# An antibody Fv against the UPF0235 protein CL676_08670

The starting design is an antibody Fv modelled across a helix and neighbouring strands and loops of the bacterial UPF0235 protein CL676_08670.

Target: MKKVKVQVKPNSKHESVELGPSGEYLVRVNAPPVEGKANERVQALLAKHFGVAKSRVRLKTGGKSKLKIFEIDLE

Starting design: VH: QVQLVQSGAEVKKPGSSVKVSCKASGGIFSDGPLSWVRQAPGQGLEWMGGIILIFNRANYAQKFQGRVTITADESTSTAYMELSSLRSEDTAVYYCARPGSPGSGASGIWGQGTMVTVSS VL: DIQMTQSPSTLSASVGDRVTITCRASRDIDDWLAWYQQKPGKAPKLLIYLAKYLASGVPSRFSGSGSGTEFTLTISSLQPDDFATYYCQQSDDAPSLTFGGGTKVEIK

Here is the predicted structure of the unmutated complex.
Amino acid sequence: MKKVKVQVKPNSKHESVELGPSGEYLVRVNAPPVEGKANERVQALLAKHFGVAKSRVRLKTGGKSKLKIFEIDLE
Amino acid sequence: QVQLVQSGAEVKKPGSSVKVSCKASGGIFSDGPLSWVRQAPGQGLEWMGGIILIFNRANYAQKFQGRVTITADESTSTAYMELSSLRSEDTAVYYCARPGSPGSGASGIWGQGTMVTVSS
Amino acid sequence: DIQMTQSPSTLSASVGDRVTITCRASRDIDDWLAWYQQKPGKAPKLLIYLAKYLASGVPSRFSGSGSGTEFTLTISSLQPDDFATYYCQQSDDAPSLTFGGGTKVEIK
């Protein structure tokens, strides 16, 4: 099980997953800031970025406002 | 800048094995998977398999299952692909590739390719 | 396994032409499709990811569209630098990847 810290940028013109210098991911999504929709898209993008099934990536929440924690579990 | 540098060209006899290396620099080695893709002369791109580096777990295309072994050494930031029981049809350029900046299942970073020639 | 069918396999065109290349998936892959350009002796170069977003440094004459099973790559006005082979690639079936058979764009 691995944990990744994610900063989410909703309403982005294009979508991407980038690892920042502090070890946190910046994930840009073309989804509205309605939490459910943006979080689902972040989950999908992280899954493809790490090469795992979407069901292996789960939002755990925690941290301040825009900073989220996702767990990735291959087993 | 993230870069992938592969080992040099190889000439092999049928029935032997080849092991190609792919050294990553300029990033975090576990940031995304690493894939191996080959291209026979005049042919298209063919995914052989890859490794999910955060779990050190290899996965293979069915065509290559049993002949290919993909490994990685995090301490040297190097991935390896070994193909056994070589035959003339395995003559190809072998690439390593990674997601890079866009991520999202696309491969933005490619090694320069390693030519492997299988001939008697 | 997801099969990716590209058409045409070869296309002859002139500088200035609008070029359209099609990629079809054997099942719904949502928007998990990428397009690559490859010139002889070179590694593939990413052009389009998530069906429609331009990769960094890619000219705006390139565009991608589609979702589900049908996808297109369009070059709005072909330039001399665009004579190359183009590949689509799905990633919906991660960790497995599948490339299309390629489309060679040749000078007419």

All structures and binding outcomes here are computational estimates, and none has been measured. Numbering is sequential along each chain.

Heavy-chain I52, I54 and F55 cover a hydrophobic patch around target F50, V52, I72 and L74. CDR-H1 meets target L19, Y25 and H49, while CDR-H3 pairs with the backbone of target V17. The light chain rests on the target helix from R41 to K48 and the loop at H14 and E15. Each variant is built on the incumbent, the best design so far.

## The heavy-chain loops and light-chain rim

The first variant combines heavy-chain P99->E and S101->Q with light-chain A94->V. Originally, P99 grazes target H49, S101 hydrogen-bonds to target E18, and A94 lies against target G51. The variant is predicted to be the weaker binder, so the starting design stays. The glutamate bonds to target H49, but the glutamine has no steady partner, and packing on target Y25, F50 and V52 diminishes. These losses may outweigh the new bond.

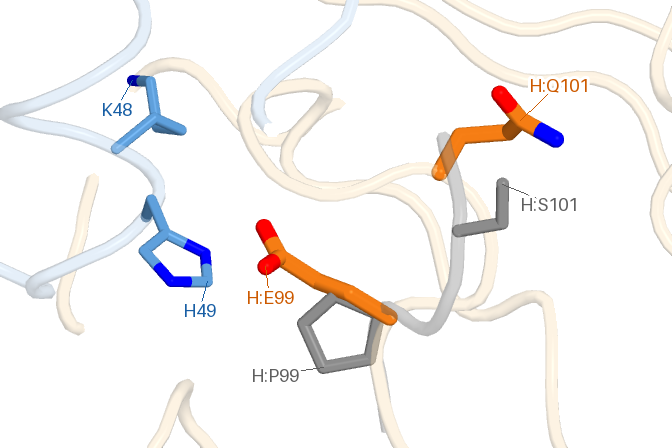
Heavy-chain S101->Q and P99->E near target K48 and H49, with old side chains gray, new ones orange and target residues blue. Only one of the repeated predictions is pictured each time, with dashes for its possible hydrogen bonds; some don't hold up in repeat predictions, and the text doesn't count them.

Heavy-chain P33->E and R57->K come with light-chain Y53->K. P33 touches target F50, R57 contacts target L74 and forms a salt bridge with E75, and Y53 covers target H14 and E15. This variant is expected to bind far more weakly than the incumbent. It has no reliable pose, perhaps because charges replace two packing rings.

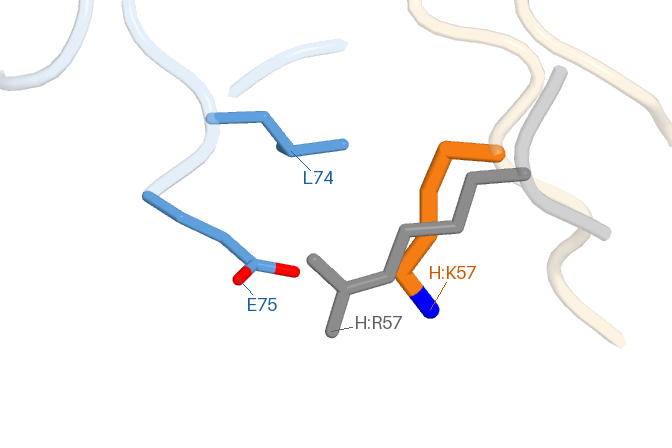
Heavy-chain R57->K, overlaid on the incumbent pose, with target L74 and E75.

Heavy-chain I54->D and S101->R replace an isoleucine against target F50 and I72 and the serine bonded to target E18. Predicted binding gets much worse. No dependable placement emerges; burying a carboxylate in the hydrophobic patch is a plausible cost.

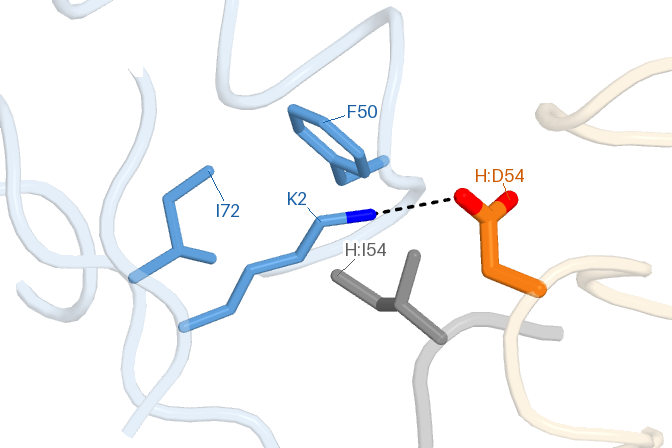
Heavy-chain I54->D with target K2, F50 and I72.

Light-chain Y49->R, Y53->K and D92->W alter residues that respectively bond to the target E15 backbone, cover target H14 and E15, and offer a backbone hydrogen bond to target K48. Modelling suggests a large loss of affinity. The pose is uncertain, but two added positive charges may suit the surroundings of target K13 and H14 less than tyrosine rings do.

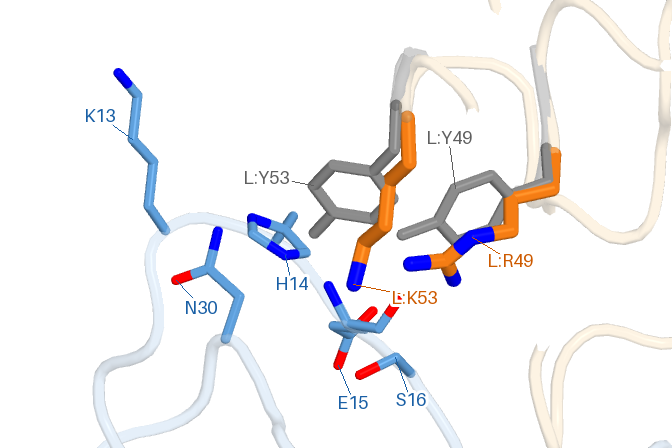
Light-chain Y53->K and Y49->R, overlaid on the incumbent pose, with target K13 to S16 and N30.

## CDR-H1 and the end of the target helix

Heavy-chain D31->E is paired with heavy-chain G105->D. D31 lies against target L19 and Y25 and hydrogen-bonds to target Y25 and H49, while G105 skims target K48 and H49. The pair is predicted to be strongly detrimental. No convincing complex forms, possibly because the longer glutamate misplaces those bonds or the aspartate crowds CDR-H3.

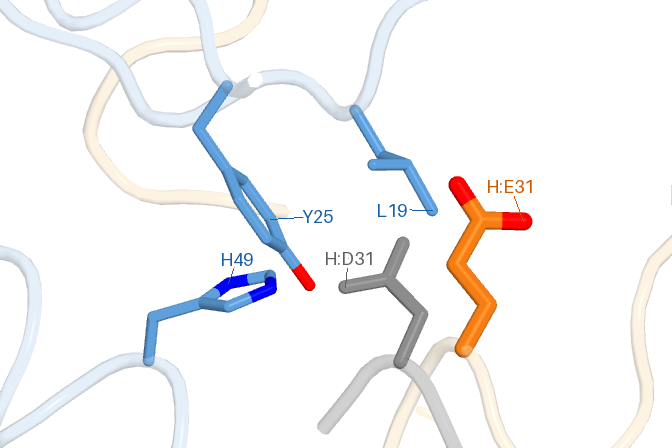
Heavy-chain D31->E, overlaid on the incumbent pose, with target L19, Y25 and H49.

Heavy-chain D31->S shortens the same side chain, and light-chain S91->D changes a residue whose backbone bonds to target K48. This variant is computed to be much the weaker binder. Its placement is unresolved. Both replacements of heavy-chain D31 suggest that aspartate's reach matters, although neither is tested alone.

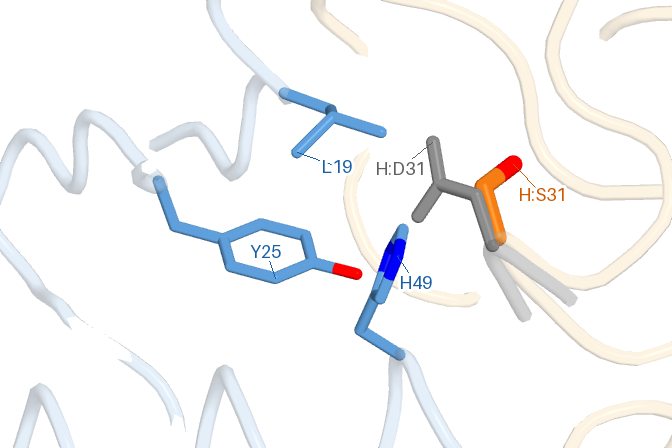
Heavy-chain D31->S with target L19, Y25 and H49.

Heavy-chain G32->Q and R57->L replace a glycine brushing target H49 and F50 and the arginine paired with target E75. The variant is expected to bind more weakly than the incumbent, still the starting design. The glutamine bonds to target H49, but the leucine makes no lasting contact and heavy-chain D31 loses packing on target L19 and Y25. That loss and the missing salt bridge probably outweigh the gain.

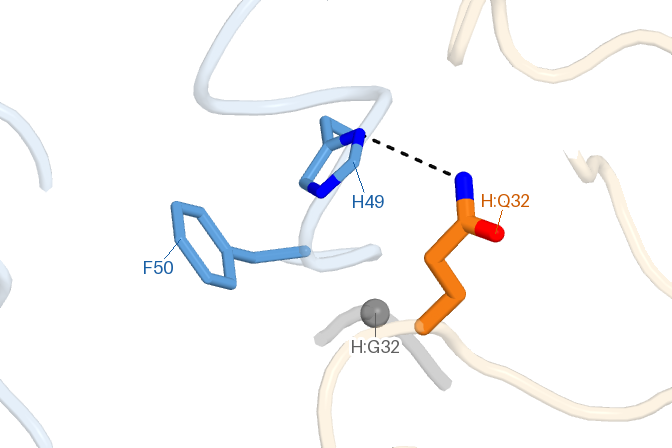
Heavy-chain G32->Q with target H49 and F50.

## CDR-H3 and the patch under CDR-H2

Heavy-chain P99->L and P102->V accompany light-chain A94->V. P99 grazes target H49, P102 shares a backbone hydrogen bond with target V17, and A94 touches target G51. Predicted binding gets better, and all three changes enter the incumbent. Heavy-chain V102 keeps the bond and nestles against target V17, L45 and H49, light-chain V94 adds packing on target K48, and heavy-chain L99 has no steady contact. Added nonpolar contact may explain the gain, though no single change can be credited.

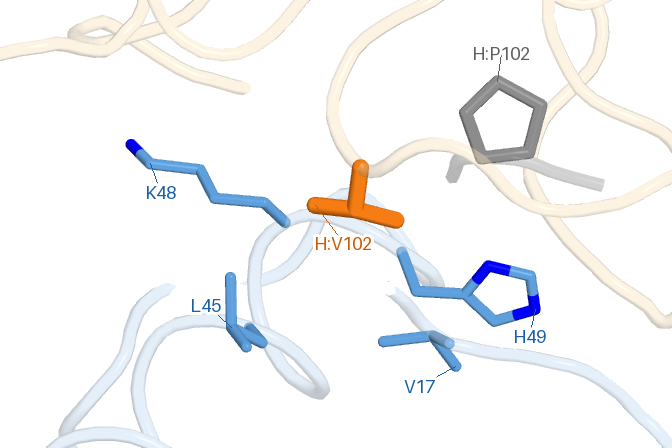
Heavy-chain P102->V with target V17, L45, K48 and H49.

Heavy-chain I52->L, F55->P and R57->L all fall in CDR-H2. In the incumbent, I52 skims target F50 to V52, F55 contacts target V52, R56, D73 and L74, and R57 sits near the like-charged target R56. Modelling indicates a loss of affinity. Heavy-chain L52 reaches target F50, but the proline retains only target L74, and heavy-chain I54 loses target F50, I72 and L74. The loop probably fits the patch less closely.

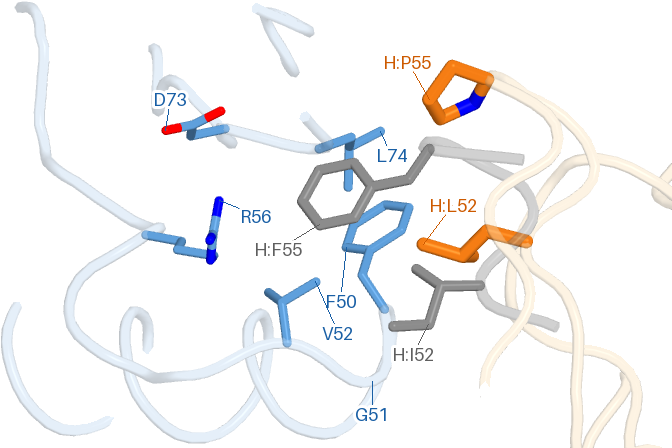
Heavy-chain F55->P and I52->L with target F50 to V52, R56, D73 and L74.

Heavy-chain S30->T and light-chain S91->G affect a marginal contact with target F50 and a backbone bond to target K48, respectively. Together they are predicted to be about neutral, and neither is kept. The threonine remains peripheral and the glycine loses the bond, which may therefore be dispensable.

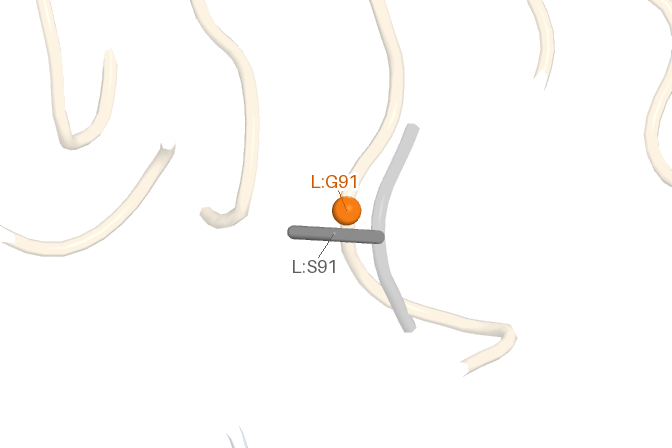
Light-chain S91->G, with no target residue near enough to draw.

Heavy-chain F55->N, V102->P and G105->K replace the ring on the patch around target L74, the valine against target V17, L45 and H49, and a glycine without steady contacts. The variant is computed to be neither clearly stronger nor weaker, and the incumbent stands. The asparagine touches target L74 and bonds to its backbone, while the lysine grazes target E18. The proline keeps the bond to target V17 and packs along the helix, suggesting that valine is not essential here.

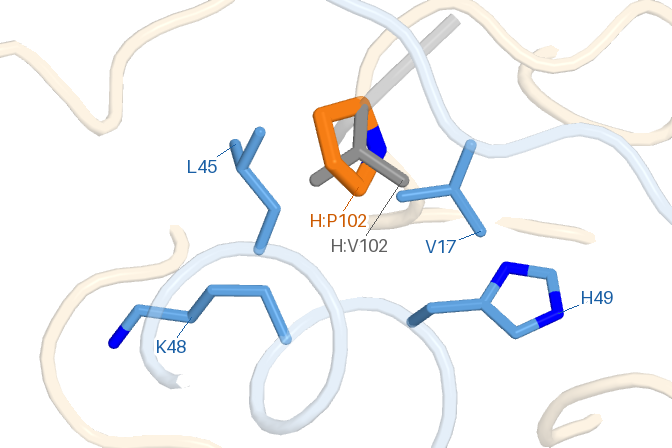
Heavy-chain V102->P with target V17, L45, K48 and H49.

Heavy-chain V102->Q and S104->L join light-chain L50->N. V102 and L50 both lean on target L45, and S104 brushes target V17, E18 and H49. This variant is expected to bind far more weakly. All three new residues make only glancing contacts, and the backbone bond from heavy-chain position 102 to target V17 disappears. Polar amides are probably poor partners for target L45.

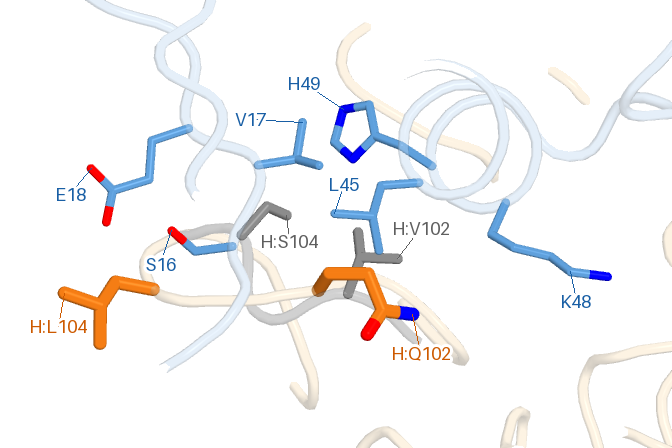
Heavy-chain V102->Q and S104->L with target S16 to E18, L45, K48 and H49.

Heavy-chain I54->F and F55->M come with light-chain Y53->N. I54 contacts target K2, F50, I72 and L74, F55 lies beside it on the patch, and Y53 covers target H14 and E15. Predicted binding gets much worse. Without a trustworthy pose, crowding by the new phenylalanine and loss of the tyrosine ring are only possible causes.

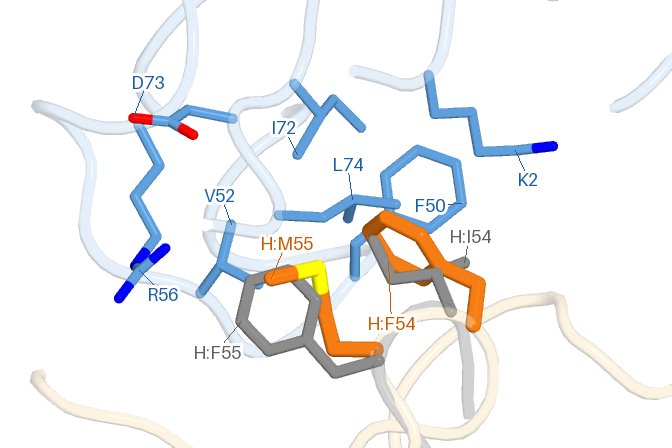
Heavy-chain I54->F and F55->M, overlaid on the incumbent pose, with target residues including F50, V52, I72 and L74.

## Backbone contacts and their surroundings

Heavy-chain P33->N is combined with light-chain D92->Q. P33 rests on target F50 and G51, and D92 holds target K48 through a backbone bond and a salt bridge. The pair is predicted to be beneficial, and both changes are carried forward. The glutamine keeps only the backbone bond, while the asparagine bonds to the target H49 backbone through both its own backbone and its side chain. Proline lacks a backbone NH, so gaining that donor may help, as may new packing by heavy-chain I52 on target V52 and L74.

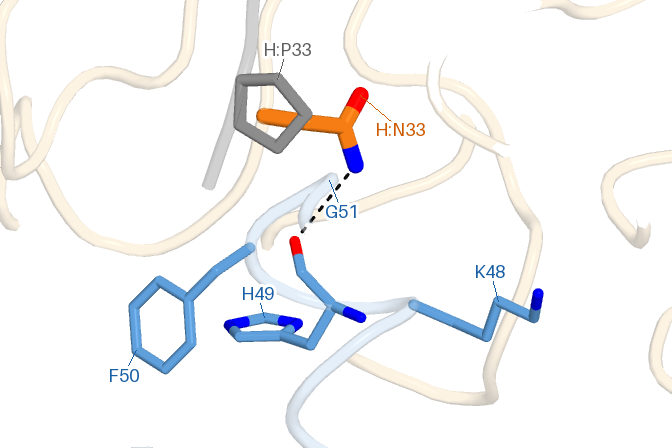
Heavy-chain P33->N with target K48, H49, F50 and G51.

Heavy-chain S101->L and G103->L accompany light-chain Y49->L. S101 now grazes target K48, while G103 and Y49 bond to the backbones of target V17 and E15, respectively. The variant is modelled as much the weaker binder. Heavy-chain L103 keeps its bond and touches target S16, but light-chain L49 disengages, heavy-chain S104 loses its bond to target V17, and light-chain L50 leaves target L45. Added bulk apparently cannot replace these contacts.

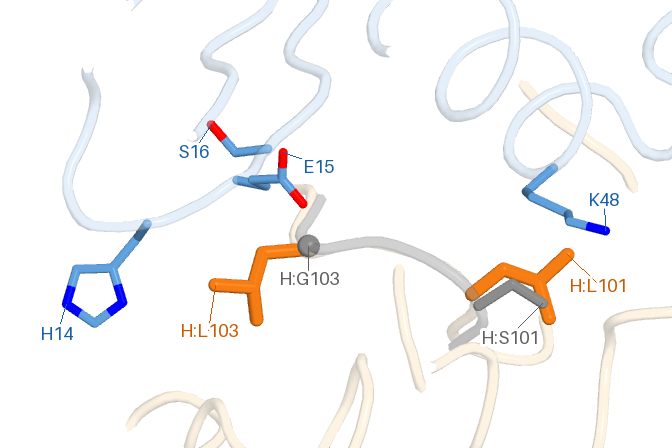
Heavy-chain G103->L and S101->L with target H14, E15, S16 and K48.

Heavy-chain F55->V and G105->K replace a ring now spanning target M1, K2, I72, D73 and L74 and a glycine whose backbone bonds to target E18. This variant is expected to bind more weakly than the incumbent. The lysine preserves the bond, but the valine reaches only target L74. Reduced coverage is the likely cause, since valine lacks the side-chain hydrogen bond that may have compensated in the asparagine variant.

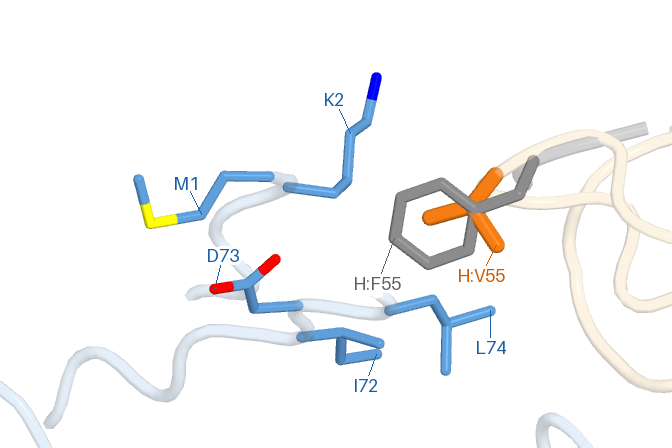
Heavy-chain F55->V with target M1, K2, I72, D73 and L74.

## The interface as a whole

The best design carries heavy-chain P33->N, P99->L and P102->V with light-chain D92->Q and A94->V, and is predicted to bind far better than the start, in a confidently modelled pose.

Final design: VH: QVQLVQSGAEVKKPGSSVKVSCKASGGIFSDGNLSWVRQAPGQGLEWMGGIILIFNRANYAQKFQGRVTITADESTSTAYMELSSLRSEDTAVYYCARLGSVGSGASGIWGQGTMVTVSS VL: DIQMTQSPSTLSASVGDRVTITCRASRDIDDWLAWYQQKPGKAPKLLIYLAKYLASGVPSRFSGSGSGTEFTLTISSLQPDDFATYYCQQSQDVPSLTFGGGTKVEIK

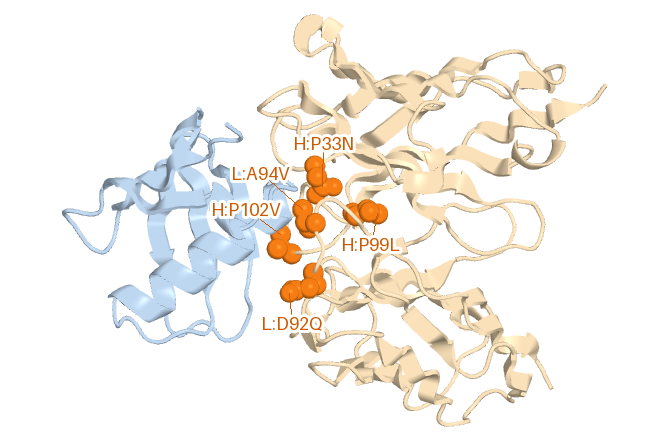
The final complex, with the target pale blue, the binder pale orange and side chains that differ from the start as orange spheres.

Because every variant combines changes, preferences at single positions are inferences. The predictions favor hydrophobic coverage of target F50, V52, I72 and L74 by heavy-chain I52, I54 and F55, with heavy-chain R57 beside target E75. Along the target helix, they favor valine or proline at heavy-chain 102, together with light-chain W32, L50 and V94. The preferred polar anchors are heavy-chain D31 and N33 around target H49, small CDR-H3 residues bonding to the target V17 backbone, and light-chain Y49 and Y53 at target H14 and E15.

The predictions disfavor charge or extra bulk at heavy-chain 54, glutamate at heavy-chain 33, polar amides against target L45, and replacement of heavy-chain D31 or either of those light-chain tyrosines.